# Fitting a minibinder to a carbohydrate-binding protein

How does a small protein hold on to a surface that is part polar and part greasy? The target here, a carbohydrate-binding protein from Nonomuraea (possibly just one domain of it), presents strands bearing threonine, serine and arginine beside a loop with two phenylalanines. A binder must accommodate hydroxyl groups, positive charges and aromatic rings all at once.

Target sequence: MTGQGNLLDVDAFTFATGATTAEGESYTSGSGVQIADHAPASGGKTLGYVDNGDRAGYANVTTAGATRFSARVSSGGVGGTIQVRSGSATGTLLGSVAVPVTGGWENFQTVSTGLTGSATGPLFLVFTGGSGNLFDLDTFTITR

Starting binder, 84 residues: LFSVSYKDDTLYFKFDIADAQYASLELADTDEYIAEAKAENNKLTVKLGADLRAPGKRKFRLLLIYKKDGQLFSLESEFTVRFQ

Modelled complex:
Amino acid sequence: MTGQGNLLDVDAFTFATGATTAEGESYTSGSGVQIADHAPASGGKTLGYVDNGDRAGYANVTTAGATRFSARVSSGGVGGTIQVRSGSATGTLLGSVAVPVTGGWENFQTVSTGLTGSATGPLFLVFTGGSGNLFDLDTFTITR
Amino acid sequence: LFSVSYKDDTLYFKFDIADAQYASLELADTDEYIAEAKAENNKLTVKLGADLRAPGKRKFRLLLIYKKDGQLFSLESEFTVRFQ
Repeated sequence: MTGQGNLLDVDAFTFATGATTAEGESYTSGSGVQIADHAPASGGKTLGYVDNGDRAGYANVTTAGATRFSARVSSGGVGGTIQVRSGSATGTLLGSVAVPVTGGWENFQTVSTGLTGSATGPLFLVFTGGSGNLFDLDTFTITR
Repeated sequence: LFSVSYKDDTLYFKFDIADAQYASLELADTDEYIAEAKAENNKLTVKLGADLRAPGKRKFRLLLIYKKDGQLFSLESEFTVRFQ
């Protein structure tokens, strides 16, 4: 086979202009979570020590108009799910995203999901999974 | 702001942005994670597996995170590659 014959057909570049990006450790309320130190993380810190049922609230991050959620995560544990909620830790579920086992607490990757629910309020992340430590959260982005 | 090229089953990205922290590549239609790089060298290189370079069109999403005045910001770009 002679080389790859490809056309790079760029239909459009879309730039996110309403997005909010924040450190995972910038929570304003939390249950069960703590800040962990990891040099490769943004700012050298993550939201860590996450077990099933833990949650973090971000009073200064609005869910208004949110269409996507992306998170930079790592897991030397069992992985899990991030539930994206509005208003409170039991508030309207906007979507959820799976967090895989990445092979190490400093081995980061991005997980993303489109948000099918809609509500306006402060952002809450609720963490679910199996027994043991789930994952760390470095940063996240809400796209509008 | 960035450029993308494709050669020998490999996507090459170059970034031109101050204080870039990292970039992440995924499939736009499925949100499947493909690769990440620290933007330290303002580059990301991804050799594509056979599934990702099968004939047809595939839409990718690049997410680039950077800092300005101690705050995080993001840029996101979706683009389509046609494989023959």

All structures and binding effects below are model predictions, and none is an experimental finding. Each mutant is built on the best design so far and compared with it.

## 1. D9Q and V81W

The binder's Asp9 lies in a loop with no regular partner, while its Val81, on strand 8, rests against the target's Leu8. What happens with a neutral amide at 9 and a large ring at 81?

Prediction: The pair is very harmful, and no reliable complex emerges. Tryptophan may be too bulky here, but the swaps cannot be separated.

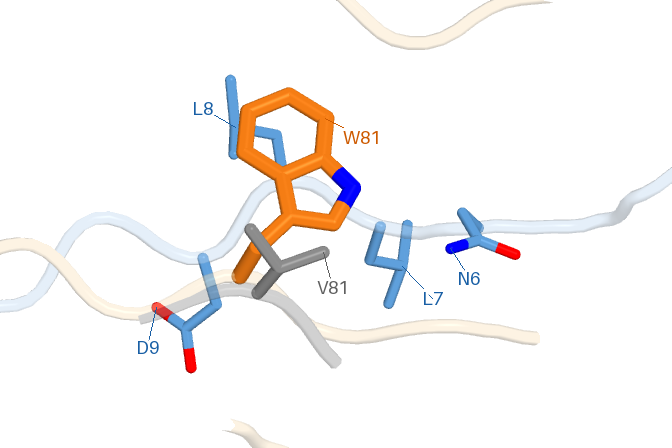
V81W overlaid on the earlier pose near target Leu7, Leu8 and Asp9, with the old side chain gray, the new one orange and target residues blue. In every panel, a dashed line is a polar contact in that particular model; only those that persist from model to model count as bonds in the text.

## 2. R61F

On strand 7, the binder's Arg61 lies against the target's Arg68, although both are positive. How does an uncharged ring fare there?

Prediction: The swap is expected to hurt badly, leaving the binder's placement uncertain. The contacts do not explain why, but like charges alone are evidently a poor guide to what can be replaced.

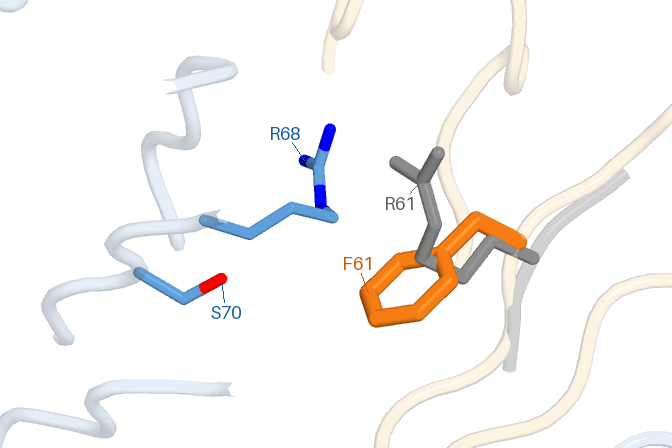
R61F overlaid on the earlier pose beside target Arg68 and Ser70.

## 3. E26D, E36V and R82Q

The binder's Glu26, on strand 3, forms a salt bridge with target Arg68 and a hydrogen bond with target Ser112. Its Glu36, on strand 4, pairs with target Arg72, and its Arg82 grazes target Leu7. What follows from shortening one acid and removing two charges?

Prediction: The mutant scores far below the starting design and has no dependable pose. Disturbing both salt bridges is a plausible cause.

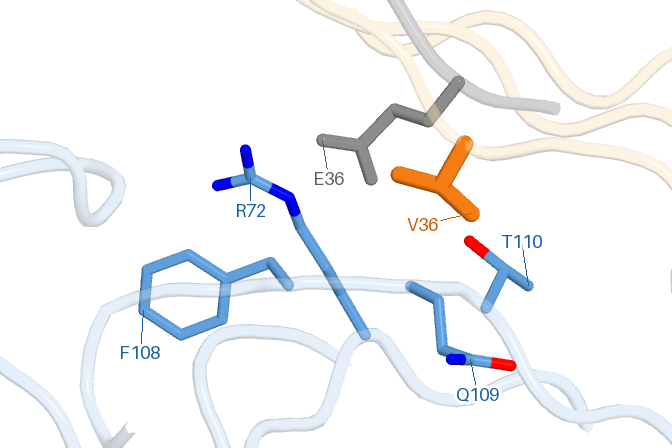
E36V overlaid on the earlier pose near target Arg72, Gln109 and Thr110.

## 4. E26R, S74V and T80I

Here the binder's Glu26, partner of target Arg68, reverses its charge. On strand 8, its Ser74 hydrogen-bonds to target Thr21 and its Thr80 touches target Asp11, and both become hydrophobic. How does the interface respond?

Prediction: These swaps are expected to weaken binding sharply, and the model cannot place the binder with confidence. Repulsion from target Arg68 may contribute, as may either lost hydroxyl.

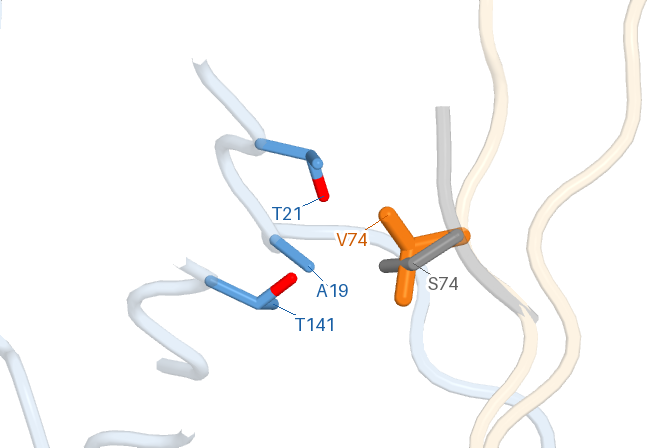
S74V overlaid on the earlier pose among target Ala19, Thr21 and Thr141.

## 5. E36V

What if the only swap is valine for the binder's Glu36, the acid paired with target Arg72?

Prediction: This is very harmful, again giving no trustworthy complex. Valine cannot form the salt bridge, which suggests that this pairing anchors the binder. The swap could account for mutant 3 by itself.

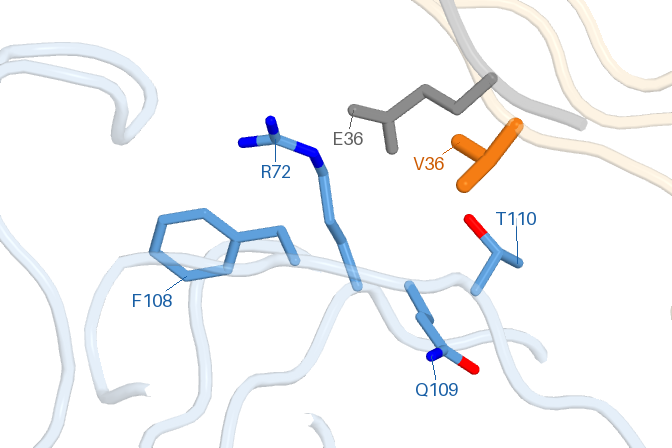
E36V near target Arg72, Phe108 and Thr110.

## 6. S74A

Alanine removes the hydroxyl through which the binder's Ser74 bonds to target Thr21. What is that bond worth?

Prediction: The swap is helpful, and this mutant becomes the best design so far. Ala74 packs against target Thr21, while the binder's Ile65 and Leu72 lose that contact. Threonine has a methyl group as well as a hydroxyl, so a small nonpolar neighbor may suit it without the cost of stripping water from serine.

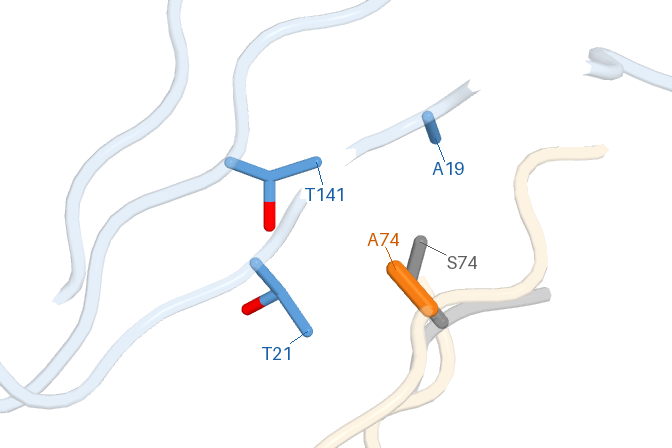
S74A among target Ala19, Thr21 and Thr141.

## 7. Y33L

From a loop, the binder's Tyr33 lies against target Gln109 and Thr110. Can leucine do the same job?

Prediction: The mutant scores far below the best design so far, with no convincing docking. A flat ring probably covers this stretch of strand better than a branched chain does.

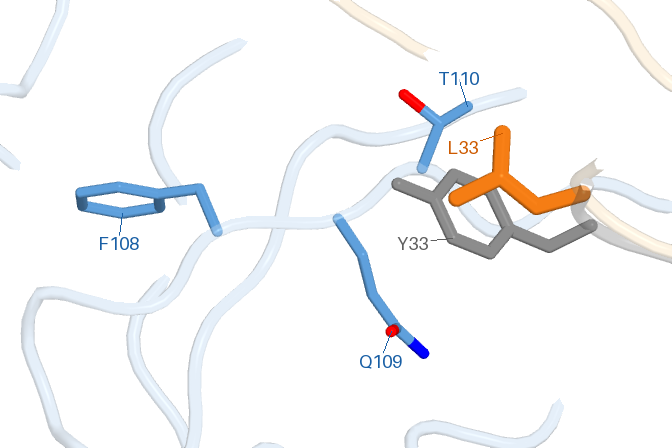
Y33L beside target Phe108, Gln109 and Thr110.

## 8. E26N

In the best design so far, the binder's Glu26 hydrogen-bonds to target Ser112. What does a shorter, neutral amide do?

Prediction: The swap is expected to strengthen binding and is carried forward. Asn26 bonds to the backbone of target Thr110, perhaps because an amide can donate a hydrogen bond where a carboxylate cannot. Elsewhere, the binder's Glu76 gains a bond to target Thr143, and its Glu36 loses packing against target Arg72.

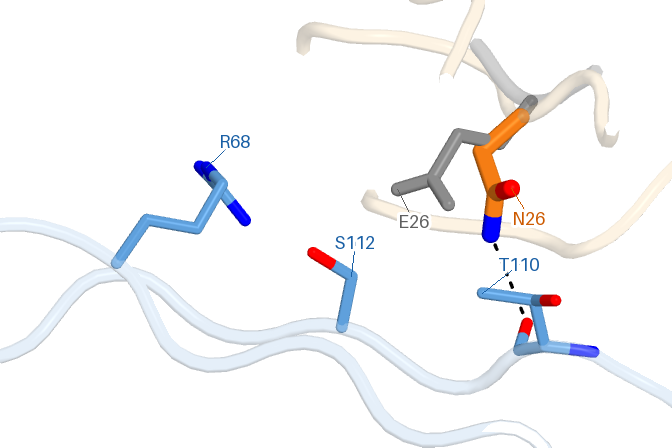
E26N near target Arg68, Thr110 and Ser112.

## 9. K7E, Y22K and F79V

The binder's Lys7 has no lasting target contact. Its Tyr22, on strand 3, leans on target Arg72 and bonds to target Thr139, while its Phe79, on strand 8, touches target Val10. What comes of replacing both rings and reversing the charge at 7?

Prediction: The combination is expected to hurt. Lys22 bonds to the backbone of target Pro40 but brings a positive charge close to target Arg72. Val79 only brushes the target, and Glu7 stays clear. Either lost ring could be responsible.

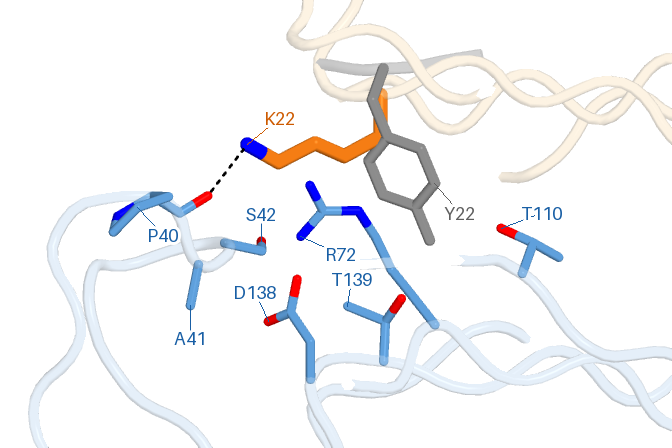
Y22K surrounded by target Pro40, Arg72 and Thr139.

## 10. F2A and I65V

The binder's Phe2, on strand 1, packs against target Phe13, and its Ile65, on strand 7, skims target Thr21 and Thr141. What happens when both shrink?

Prediction: The mutant scores above the best design so far and replaces it. Ala2 touches target Phe13 and Phe15, and Val65 meets target Thr21. The binder's own Phe13 now reaches target Phe13, and its Leu62 reaches both target rings. Less bulk may let those rings settle closer, though neither swap is tested alone.

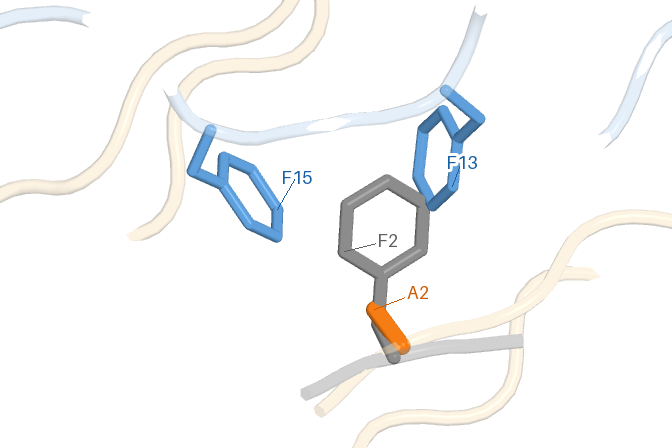
F2A next to target Phe13 and Phe15.

## 11. L11M

The binder's Leu11, on strand 2, makes no sustained contact with the target. Does flexible methionine change anything?

Prediction: The swap is harmless but brings no gain, so it is not kept. Met11 also stays off the target, which probably explains the indifference.

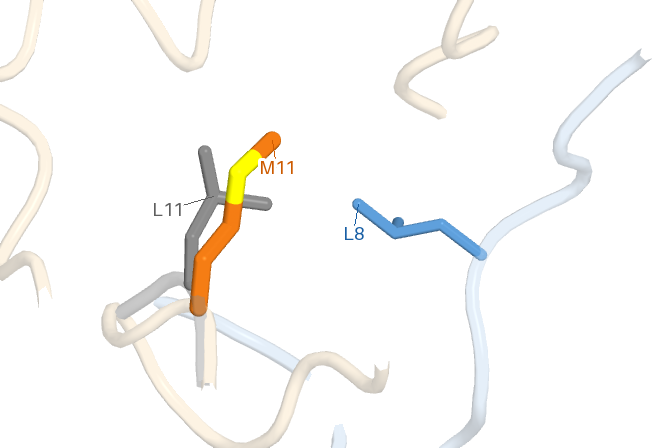
L11M with target Leu8.

## 12. Y33L

The binder's Tyr33 still covers target Gln109 and Thr110. How does leucine fare now that other positions have changed?

Prediction: Once more, the swap is expected to weaken binding greatly. Leu33 hardly reaches either residue. The binder's Glu36 gains bonds to target Thr110, while its Ser24 and Asn26 lose theirs, suggesting that the ring helps hold this polar network in place.

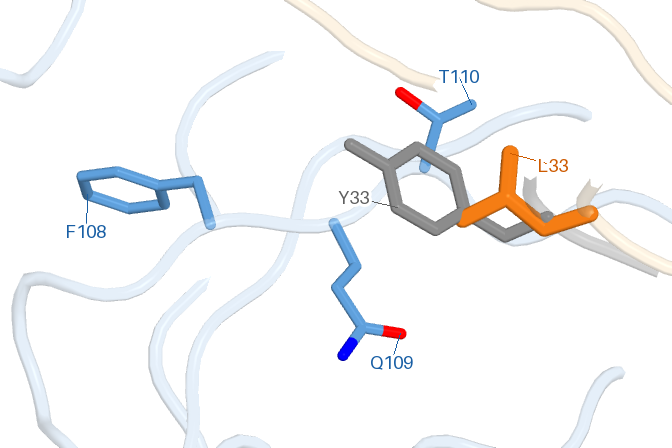
Y33L against target Phe108, Gln109 and Thr110.

## 13. D19N, F73Q and S77A

The binder's Asp19 sits in a loop without a target partner, and its Phe73 just brushes target Thr21. Its Ser77, on strand 8, touches target Phe13 and Phe15 and bonds to the backbone of target Thr14. What do two amides and an alanine do?

Prediction: The mutant scores about level with the best design so far and is set aside. Asn19 and Gln73 remain peripheral. Ala77 keeps both ring contacts without the hydrogen bond, hinting that the bond is dispensable.

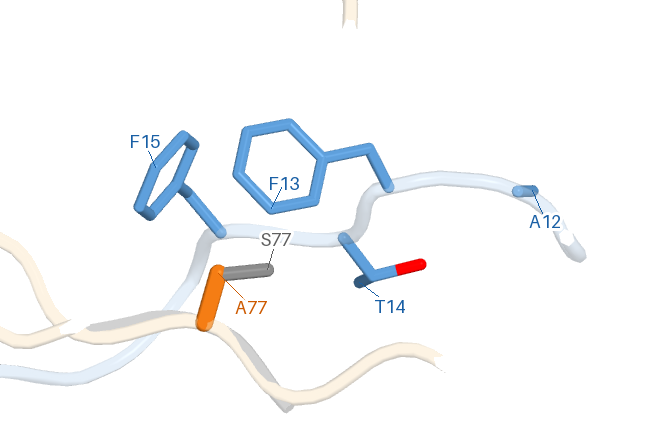
S77A beside target Phe13, Thr14 and Phe15.

## 14. Y22V and F79L

The binder's Tyr22 packs against target Arg72 and Thr139, bonding to the latter, and its Phe79 now touches target Phe13. Can aliphatic side chains stand in?

Prediction: Together they are very harmful. The binder shifts, Val22 loses touch with the target, Leu79 meets target Val10, and several contacts with target Phe15 disappear. As in mutant 9, at least one of these rings seems to matter.

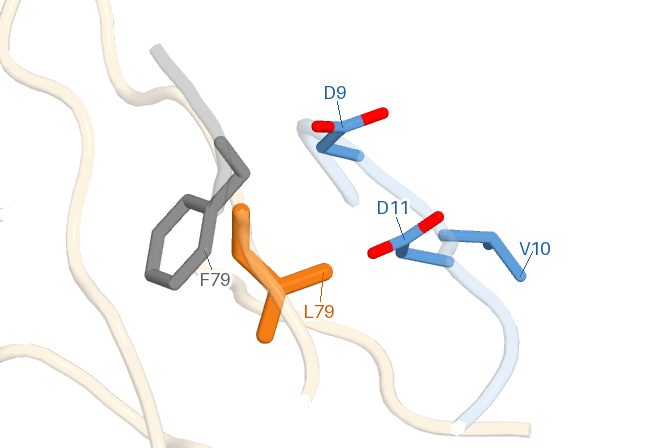
F79L near target Asp9, Val10 and Asp11, with the old binder overlaid on the new pose.

## 15. S24T, Y33Q and E36S

The binder's Ser24, on strand 3, bonds to target Thr110, its Tyr33 covers target Gln109 and Thr110, and its Glu36 pairs with target Arg72. Are other polar residues equivalent?

Prediction: This mutant scores far below the best design so far. Gln33 bonds to the backbone of target Thr110, but Thr24 only packs there and Ser36 makes no salt bridge. The new bond apparently cannot repay these losses and the missing ring.

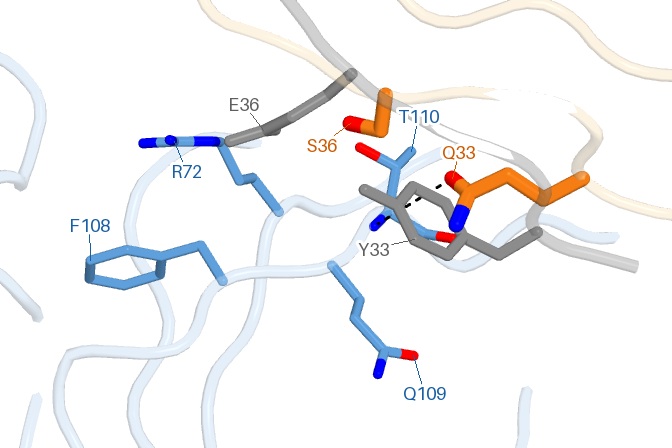
Y33Q and E36S near target Arg72, Gln109 and Thr110.

## 16. V4A, D31T and R82E

The binder's Val4, on strand 1, touches target Phe13. Its loop residue Asp31 forms a salt bridge with target Arg68 and rests on target Ser112, while its Arg82 has no regular partner. What do these three swaps bring?

Prediction: They are expected to hurt severely. The pose moves, with Ala4 meeting target Leu8, Thr31 bonding to the backbone of target Ser112, and Glu82 remaining free. The lost salt bridge and ring contact are both plausible causes.

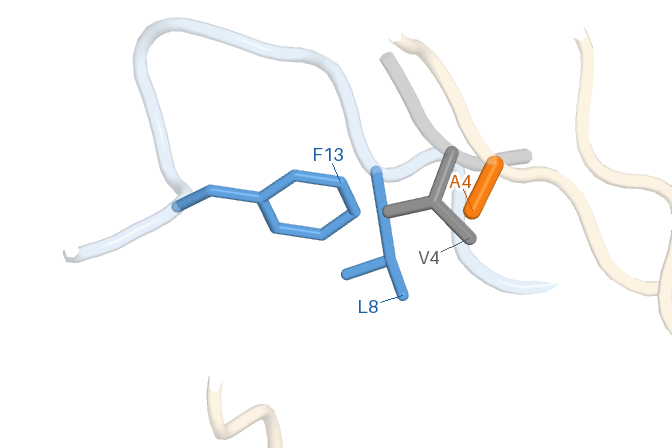
V4A with target Leu8 and Phe13.

## 17. K14S, N42G and S77A

Neither the binder's Lys14, on strand 2, nor its loop residue Asn42 keeps contact with the target. Its Ser77 touches target Phe13 and Phe15 and bonds to the backbone of target Thr14. What if all three get smaller?

Prediction: The trio is helpful and becomes the best design so far. Ala77 packs against target Phe13, while Ser14 and Gly42 stay off the interface. The contacts leave the gain unexplained, and since S77A was also in mutant 13, it cannot take sole credit.

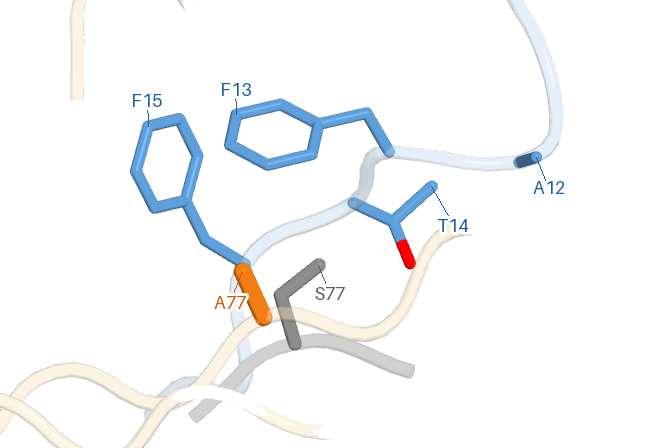
S77A alongside target Ala12, Phe13 and Phe15.

## 18. R61M, A77S and R82Q

The binder's Arg61 still lies against target Arg68, its Ala77 touches target Phe13, and its Arg82 is unpartnered. What follows from removing both charges and restoring serine?

Prediction: The mutant is expected to bind much more weakly. Ser77 regains its bond to target Thr14 and Gln82 meets target Asp9, but Met61 loses the target. Given mutant 2, removal of Arg61 is the likeliest cause, though it is not isolated here.

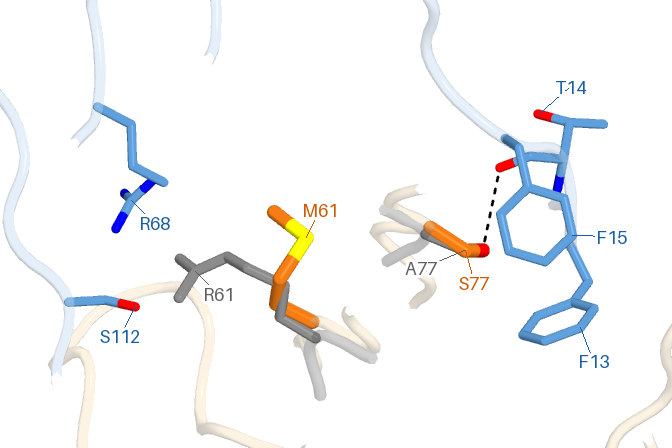
A77S and R61M with target Phe13, Thr14, Phe15 and Arg68.

## What this target wants

The best design overall is mutant 17, carrying F2A, K14S, E26N, N42G, I65V, S74A and S77A. It is predicted to bind far better than the starting design, with a confidently modelled interface.

Final sequence: LASVSYKDDTLYFSFDIADAQYASLNLADTDEYIAEAKAENGKLTVKLGADLRAPGKRKFRLLLVYKKDGQLFALEAEFTVRFQ

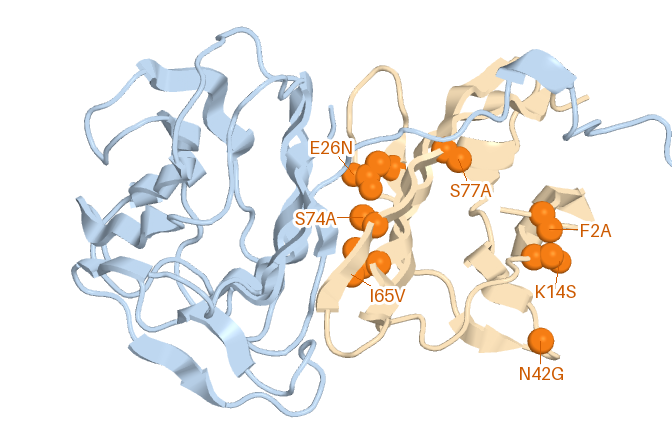
The whole final complex, with the target pale blue, the binder pale orange and side chains that differ from the start as orange spheres.

Along the target's polar strands, the predictions favor an acid at binder position 36 facing target Arg72, a tyrosine at 33 over target Gln109 and Thr110, and a neutral amide at 26 for the target's backbone. They also favor keeping the binder's Arg61, despite its like-charged neighbor. The binder's Tyr22, Ser24 and Asp31 appear to support this face, though each was changed only alongside other swaps.

Around target Thr21, Phe13 and Phe15, the predictions favor mostly small nonpolar side chains. The evidence is clearest for the binder's Ala74, and comes from combined swaps for its Ala2, Val65 and Ala77. Its Val4 and Phe79, both against target Phe13, seem worth keeping.

The predictions argue against removing the acids that pair with the target's arginines in the final design, giving up the tyrosine rings, or assuming that an extra hydrogen bond makes a better binder.